# An antibody Fv against a thioredoxin domain

The binder covered a surface made mostly of loops: a cysteine-proline-histidine-cysteine motif at the start of a helix, a neighbouring tryptophan and histidine, a pair of glutamates, and a glycine-rich stretch with exposed backbone. This surface belonged to a thioredoxin domain-containing protein from Bacteria candidate phyla.

Target sequence: MLLFFYGEECPHCHRMMPLLDRLEAEHSVKFQRLETWHNAENARKLKEYDPGGEKCGGVPFFFNINTQAFVCGEVAYEDLLPLIGDAEEADA

Starting antibody: VH: QVQLQQSDAELVKPGASVKISCKASGYTFKLNYMHWVKQKPEQGLEWIGYIYTADGETKYNEKFKGKATLTADKSSSTAYMQLNSLTSEDSAVYFCKMPSSTYWGQGTTLTVSS VL: DIVMTQSQKFMSTSLGNRVSVTCKASQNIGKYLAWFQQKPGQSPKTLIYSASSRASGVPDRFTGSGSGTDFTLTINNVQSEDLAEYFCQQYYTTSYTFGGGTKLEIK

The two are predicted to dock like this:
């Protein structure tokens, strides 16, 4: 399961959304997108997967539950690819 | 739980500059926004701007461009606001706030006295 | 800029009553509105976000309602510790703006 934690008024998060849309389309994957600044349940999930902020310490935060791979902040498209590496289907 | 500790009150003369600090503790400072807000009794609350701590990106309220400069130091988890060319109009309480935090900083009172 | 208007600068009420603080936006901001409480000599504290969602630790006698341009903070069963100034704020855009505040007096 692939997670994307973001904040609704987070500019860096919104700049990543087109890249995430492209990743989903090109690799046939789906991210659960979790707004954390105004949704208490998602904020608790963020703390669960990033305890003490040791991984990213904020948003945007990309996480693969199965492989534990993660990406922090605003990055290039190619930097998202490790999220789907071990869990990637044979070239979808 | 994030806690925000601001620097002490400042008394300064017109024309001077001041640098107010806001140190974050509890949660990491890495990928977060620090916002700054001005409060005067008759003008209420005014948003000054933000800084994103990962890359130093800033955005300012047009009213405060040239007046305020926002910086951050990730190694000390501290955000800074410098106010330049101070006048009596700059006398106010200044707060820092992170968007995800319930609590604001305790405020820093700036008095510009001629 | 989006202008946030709190038409009542002062309100007075008695213990146990219900009071409503209003806030009007100059344009549609959806539900991207927060309410803050500032007690005398203290920094502001978030009460409500997303127009109606209570922040952690806020008593359920505080309720937020509205969307679009018209928003209300309702305080039921007013207590003596509710003596404060109440501000609304929009976060629909990254050029955030606040209402002028409403000071609540308790008699």
């Amino acid at each position: 399961m692939l997670l994307f934690f973001y904040g609704e008024e987070c500019p860096h998060c919104h700049r990543m959304m087109p890249l995430l849309d492209r990743l989903e389309a090109e690799h046939s994957v789906k991210f659960q997108r979790l707004e954390t600044w105004h949704n208490a349940e998602n904020a608790r999930k963020l703390k669960e997967y990033d305890p003490g902020g040791e991984k990213c310490g904020g948003v945007p935060f990309f996480f693969n539950i199965n492989t534990q791979a993660f990406v922090c902040g605003e990055v290039a498209y190619e930097d998202l690819l490790p999220l789907i590496g071990d869990a990637e289907e044979a070239d979808a | 739980q994030v806690q925000l500790q601001q620097s002490d009150a400042e008394l300064v003369k017109p024309g001077a500059s001041v640098k107010i600090s806001c140190k974050a503790s509890g949660y990491t400072f890495k990928l977060n926004y620090m916002h700054w807000v001005k409060q005067k009794p008759e003008q209420g609350l005014e948003w000054i701007g933000y800084i994103y701590t990962a890359d130093g990106e800033t955005k300012y309220n047009e009213k405060f461009k040239g007046k305020a400069t926002l910086t951050a130091d990730k190694s000390s988890s501290t955000a800074y606001m410098q106010l330049n060319s101070l006048t009596s109009e700059d006398s106010a309480v200044y707060f820092c706030k992170m968007p995800s935090s319930t609590y604001w900083g305790q405020g820093t009172t700036l008095t510009v006295s001629s | 800029d989006i202008v946030m208007t709190q038409s009542q600068k002062f309100m007075s009420t008695s213990l146990g009553n219900r009071v409503s603080v209003t806030c009007k936006a100059s344009q549609n901001i959806g539900k991207y509105l927060a309410w803050f409480q500032q007690k005398p000599g203290q920094s502001p504290k978030t009460l409500i976000y997303s127009a109606s969602s209570r922040a952690s630790g806020v008593p359920d006698r505080f309720t937020g309602s509205g969307s679009g341009t018209d928003f209300t903070l309702t305080i039921n069963n007013v207590q003596s510790e509710d003596l404060a100034e109440y501000f609304c704020q929009q976060y629909y855009t990254t050029s955030y703006t606040f209402g002028g505040g409403t000071k609540l007096e308790i008699k």

Residues were numbered sequentially along each chain, not by an antibody scheme. All structures were predicted, and each effect came from a model's rating of the interface rather than from measurement. Every round mutated the template, meaning the best design so far.

## The heavy-chain loops and their light-chain neighbours

Round 1 paired heavy-chain K30E and P99Y, and the modelled interaction became much weaker. K30 had hydrogen-bonded to the backbone of target E54, while P99 had rested against target W37. The variant could not be placed reliably, so the charge reversal and the added bulk both remained suspects.

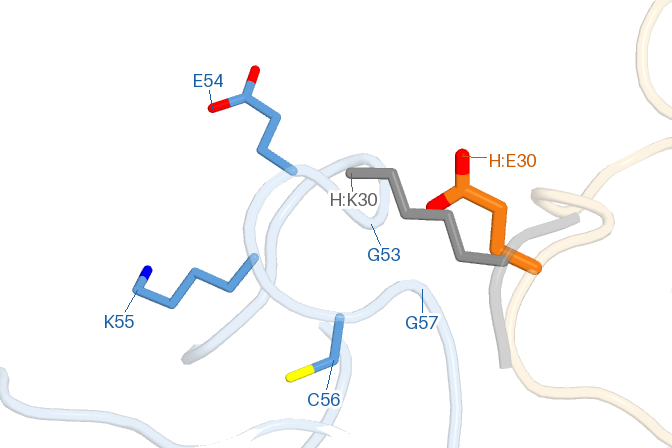
Heavy-chain K30E beside target G53 to G57, with the old side chain gray, the new one orange and target residues blue. In every panel, a dashed line is a polar contact in that particular model; the text counts only contacts that most of the models share.

In round 2, heavy-chain L31W and light-chain Y49I greatly weakened the modelled interaction. L31 had nestled among target C56, G58, V59, C72 and G73, and Y49 had touched target H38. Tryptophan may have been too broad for that niche, but no dependable pose emerged to show it.

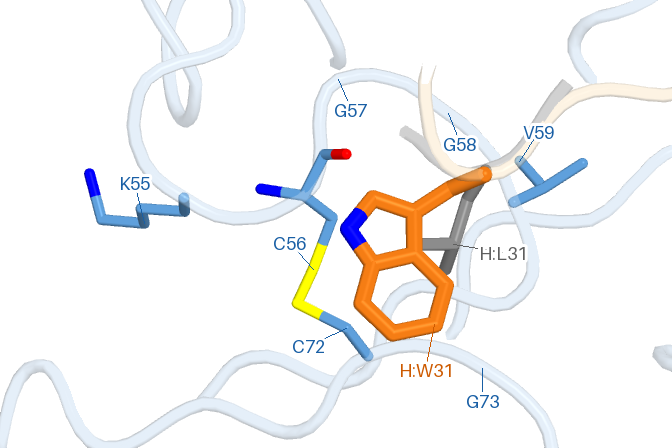
Heavy-chain L31W among target C56, V59 and C72.

Round 3 combined heavy-chain Y27Q and E57L with light-chain Y91N, giving a far weaker modelled interaction. The tyrosines had leaned on the target, Y27 at G53 and G57, and Y91 at E9. Leucine could not replace heavy-chain E57's salt bridge to target R15, although the new arrangement was uncertain.

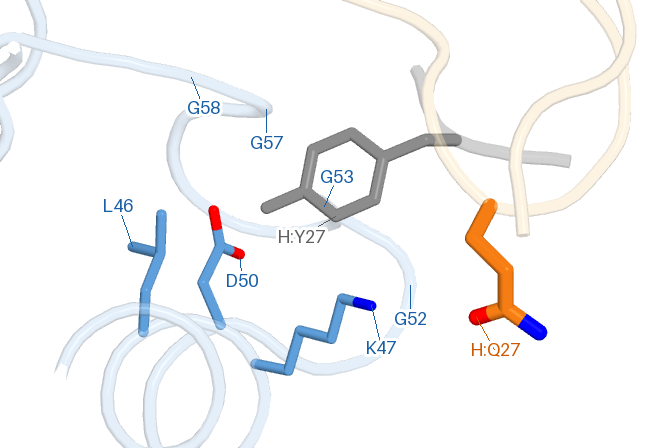
Heavy-chain Y27Q, overlaid on the template's pose, near target G53 and G57.

Heavy-chain K30F and N32S with light-chain Y91K made the modelled interaction much weaker in round 4. K30 and N32 had hydrogen-bonded to the target backbone at E54 and G57. Phenylalanine's side chain cannot donate such a bond and serine may have fallen short, but no trustworthy pose confirmed this.

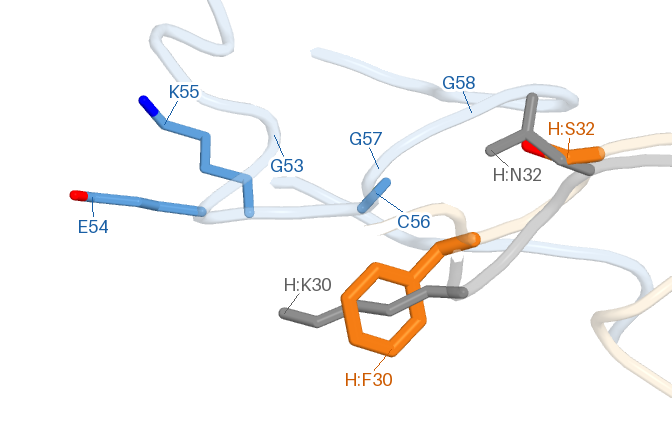
Heavy-chain K30F and N32S, overlaid on the template's pose, near target E54 and G57.

Round 5 introduced heavy-chain Y27D, Y33R and P99T, and the modelled interaction weakened sharply. Y33 had lain against target C10, P11 and W37 while hydrogen-bonding to target H12. Losing that dual role was a plausible cause, though the variant found no convincing placement.

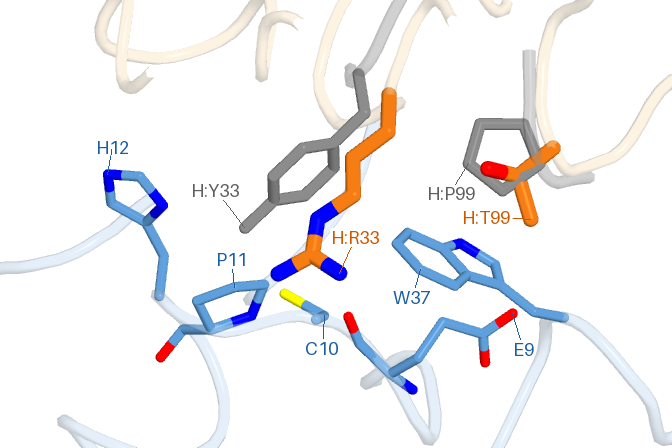
Heavy-chain Y33R and P99T, overlaid on the template's pose, near target P11, H12 and W37.

## The niche beside target C56

With heavy-chain L31M and E57Q, round 6 yielded a weaker modelled interaction. Methionine kept leucine's packing partners but lost the backbone hydrogen bond to target V59. Glutamine gave up the salt bridge to target R15 and bonded to target H12, which lost its bond to heavy-chain D55.

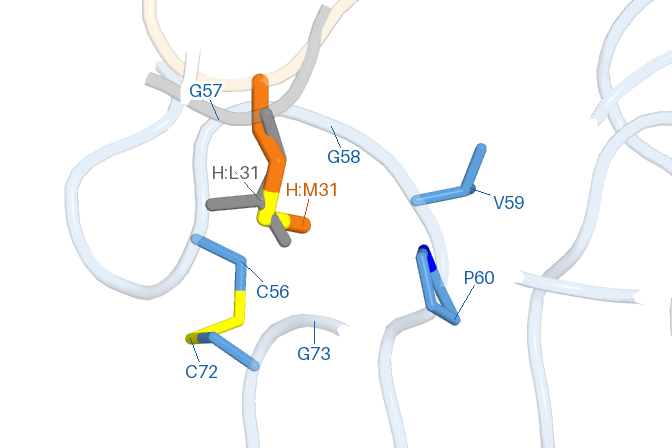
Heavy-chain L31M among target C56, V59 and C72.

Round 7 brought heavy-chain L31R and light-chain S53K, and the modelled interaction grew stronger. Arginine kept most of leucine's packing and added a hydrogen bond to the backbone of target C56, although the bond to target V59 disappeared. Its long stem and polar tip probably suited a niche edged with backbone carbonyls. K53 made no steady contact, but its contribution could not be excluded. Both mutations entered the template.

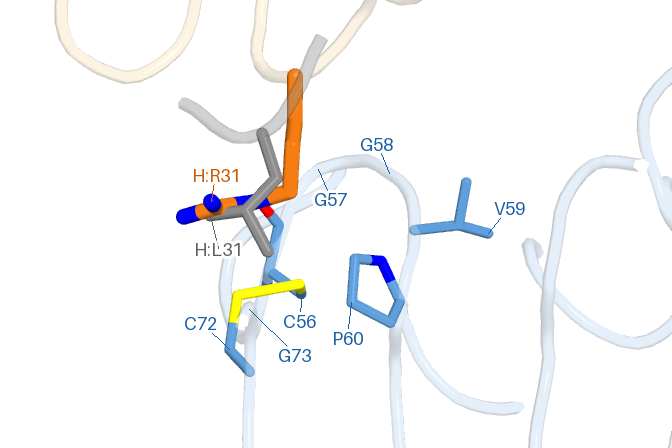
Heavy-chain L31R among target C56, G58, V59 and C72.

## The light-chain edge near target E8 and H38

In round 8, heavy-chain K30P and light-chain Y91K left the modelled interaction far weaker. In the template, K30 had hydrogen-bonded to the backbone of target G52, and Y91 had bonded to target E8 and lain against E8 and E9. Even with lysine offered to those glutamates, no reliable pose resulted.

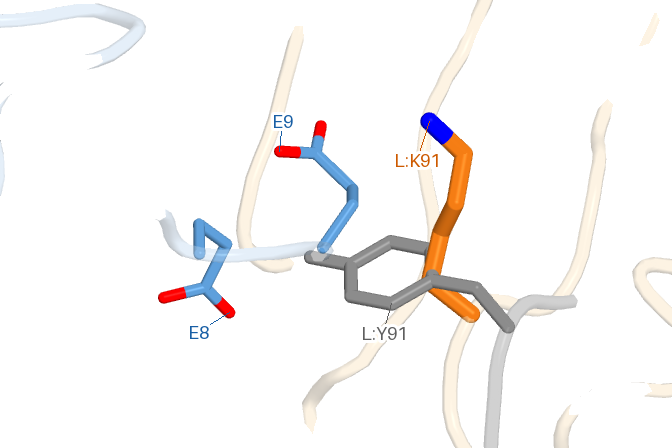
Light-chain Y91K, overlaid on the template's pose, beside target E8 and E9.

Light-chain Y49A, Y92G and T94D strengthened the modelled interaction in round 9 and were carried forward. At framework position 49, alanine still touched target H38 but withdrew from target E8. That glutamate now hydrogen-bonded to light-chain S50 instead of Y91, perhaps because removing the ring made room. D94 lost threonine's contact with target P11, and position 92 had no lasting contact before or after.

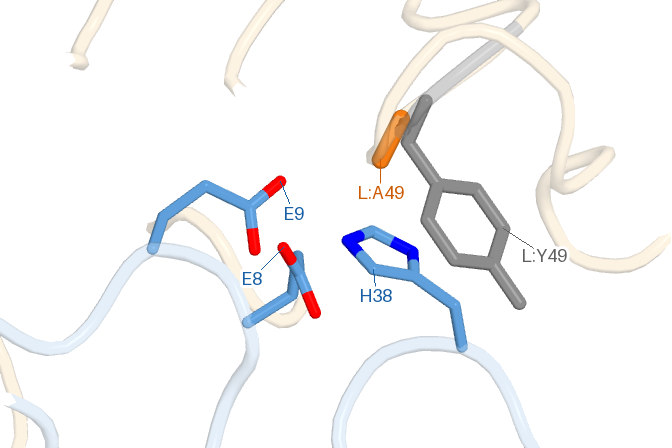
Light-chain Y49A near target E8, E9 and H38.

Round 10 added light-chain A55S and S95A, and the modelled interaction became stronger, so both joined the template. A55 had only grazed target H38, and neither new residue steadily touched the target. Light-chain Y32 regained contact with target E8, while heavy-chain R31 lost its backbone bond to target G57. The contacts did not explain the gain.

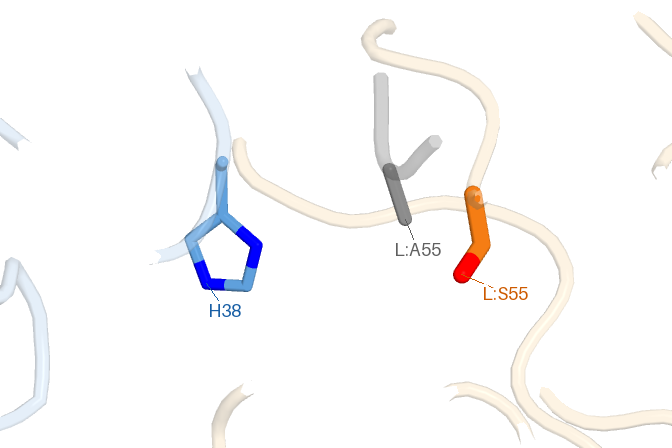
Light-chain A55S near target H38.

## Heavy-chain CDR1 and the glycine-rich loop

Heavy-chain K30Y and R31S, in round 11, made the modelled interaction much weaker. Tyrosine merely brushed target G57, where lysine had lain along target C56 and G57. Serine lost arginine's hydrogen bond to target C56 and scarcely reached the niche, suggesting that length mattered there.

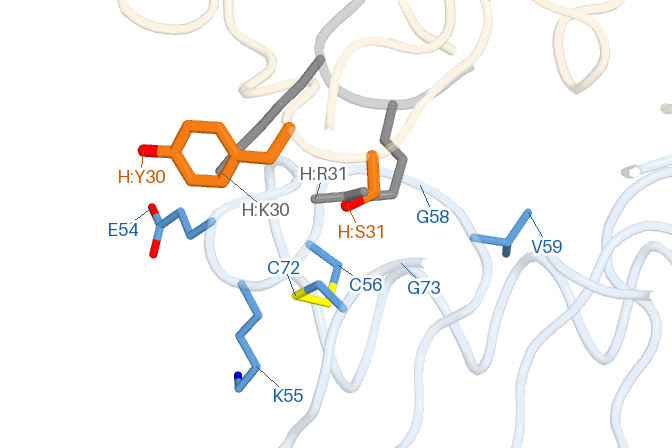
Heavy-chain K30Y and R31S near target C56, V59 and C72.

Round 12 tried heavy-chain T28Y, D55T and S100N, with a large weakening of the modelled interaction. Position 28 traded target G57 for target L46, and N100 stayed against target W37. T55 lost aspartate's hydrogen bond to target H12, and heavy-chain E57 stopped packing there, so a looser hold on the histidine may have contributed.

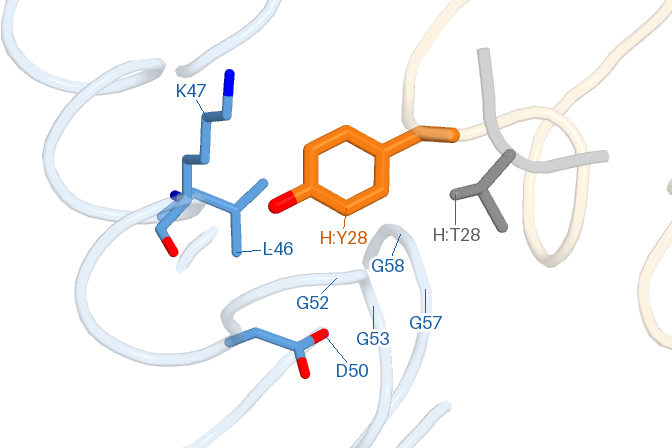
Heavy-chain T28Y near target L46, K47 and G57.

## Around target H12 and H38

In round 13, heavy-chain Y33I and light-chain A49N weakened the modelled interaction greatly. Isoleucine retained contact with target P11 and W37 but lost target C10 and the hydrogen bonds to target H12's side chain and backbone. N49 gained a hydrogen bond to target H38, which apparently could not compensate.

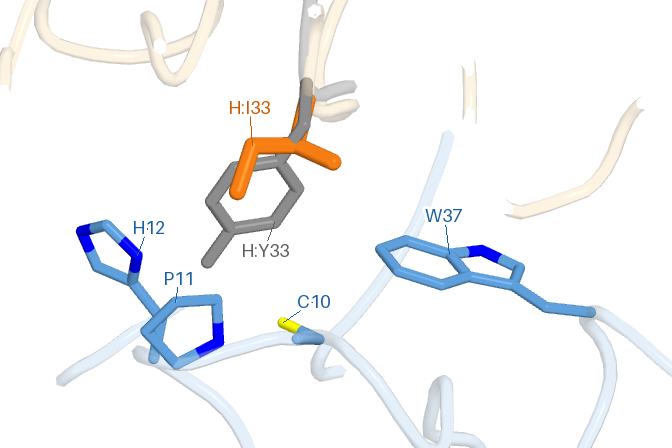
Heavy-chain Y33I beside target C10, P11, H12 and W37.

Light-chain A49T and S50V gave a far weaker modelled interaction in round 14. A49 had touched target H38, and S50 had hydrogen-bonded to target E8. Valine lacks the necessary hydroxyl, and adjacent branched side chains may have crowded this edge, but the pose was too uncertain to tell.

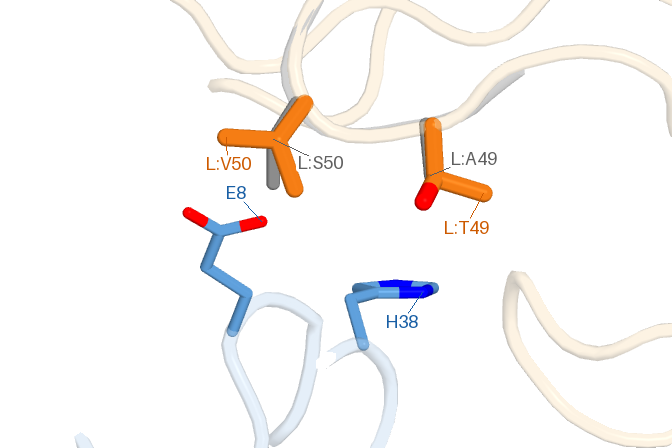
Light-chain A49T and S50V, overlaid on the template's pose, near target E8 and H38.

Round 15 paired heavy-chain Y33N with light-chain S50I, and the modelled interaction got weaker. Asparagine kept only target W37 among tyrosine's partners. Isoleucine lay against target E8 and H38 without serine's hydrogen bond, so both positions lost polar contacts.

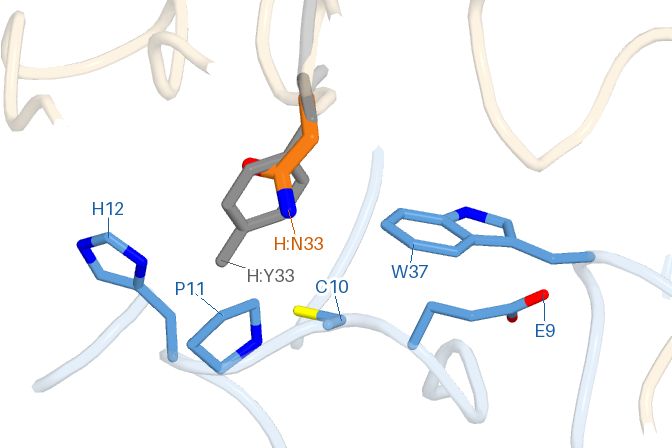
Heavy-chain Y33N beside target P11, H12 and W37.

## The backbone around target V59

Round 16 restored starting residues through heavy-chain R31L and light-chain A49Y and K53S, and the modelled interaction became much weaker. Leucine recovered backbone bonds to target G57 and V59 but lost arginine's bond to target C56. Y49 still touched target H38, while S53 lost lysine's glancing contact with it. This supported the earlier mutations as a group without separating them.

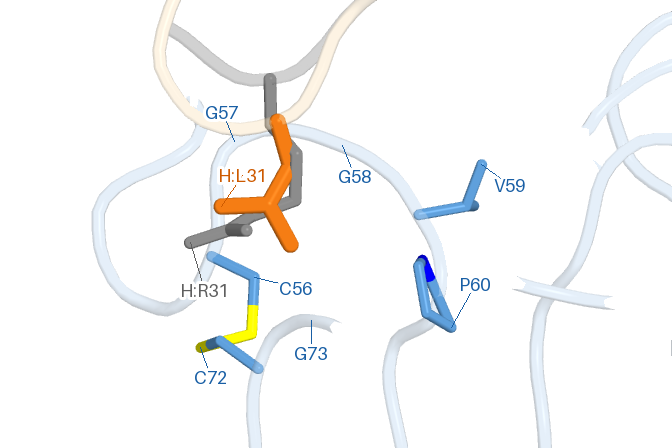
Heavy-chain R31L among target C56, G57, V59 and C72.

Heavy-chain K30T and Y52R with light-chain Y96F sharply weakened the modelled interaction in round 17. R52 bonded to target H12 but lost tyrosine's hydrogen bond to the backbone of target V59. F96, lacking a hydroxyl, exchanged a bond to the backbone of target E9 for contact with target P11, and T30 hardly reached target G57. The binder shifted, taking heavy-chain R31 away from target V59 and C72.

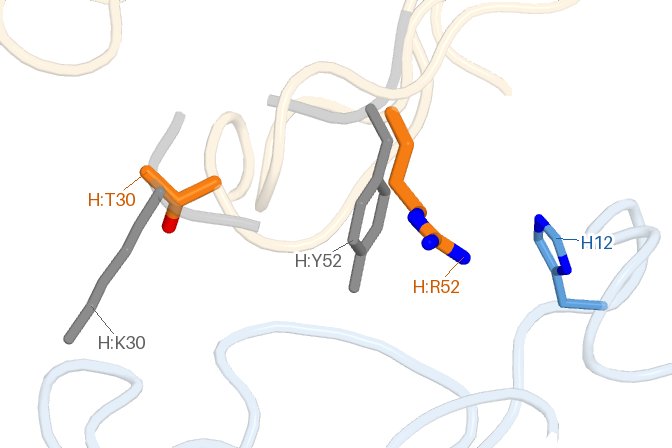
Heavy-chain K30T and Y52R near target H12, with the template overlaid on the new pose.

## The whole interface

The best design was the template from round 10, with a far stronger modelled interaction than the starting antibody and a confidently predicted interface. It carried heavy-chain L31R and light-chain Y49A, S53K, A55S, Y92G, T94D and S95A.

Final antibody: VH: QVQLQQSDAELVKPGASVKISCKASGYTFKRNYMHWVKQKPEQGLEWIGYIYTADGETKYNEKFKGKATLTADKSSSTAYMQLNSLTSEDSAVYFCKMPSSTYWGQGTTLTVSS VL: DIVMTQSQKFMSTSLGNRVSVTCKASQNIGKYLAWFQQKPGQSPKTLIASASKRSSGVPDRFTGSGSGTDFTLTINNVQSEDLAEYFCQQYGTDAYTFGGGTKLEIK

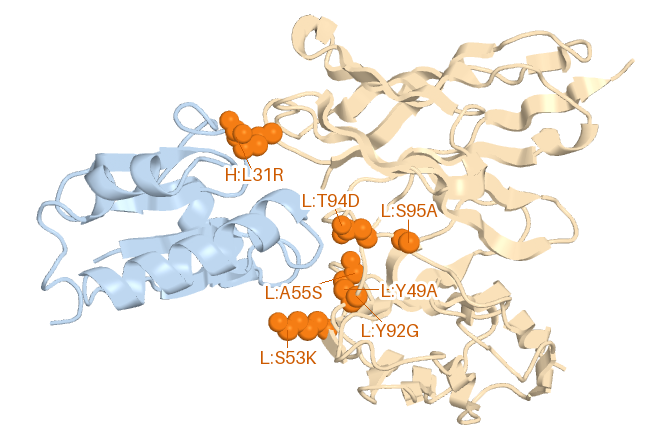
The final complex, with the target pale blue, the binder pale orange and side chains differing from the start as orange spheres.

Because mutations always came in groups, preferences at single positions remained inferences. The predictions favored side chains that both packed and hydrogen-bonded to exposed target backbone: on the heavy chain, a long arginine at 31 beside target C56, tyrosine at 33 across target C10 to H12, and tyrosine at 52 reaching target V59. They also favored keeping heavy-chain K30 along the glycine-rich loop, acidic D55 and E57 facing target H12 and R15, and compact P99 against target W37.

On the light chain, they favored a small residue at 49 beside a serine at 50 that could bond to target E8, with tyrosines at 91 and 96 near target E9. The changes to avoid, by these predictions, were a very short or broad aromatic side chain at heavy-chain 31, replacement of heavy-chain K30 or Y33, and removal of the hydroxyls and carboxylates that held the target's polar groups.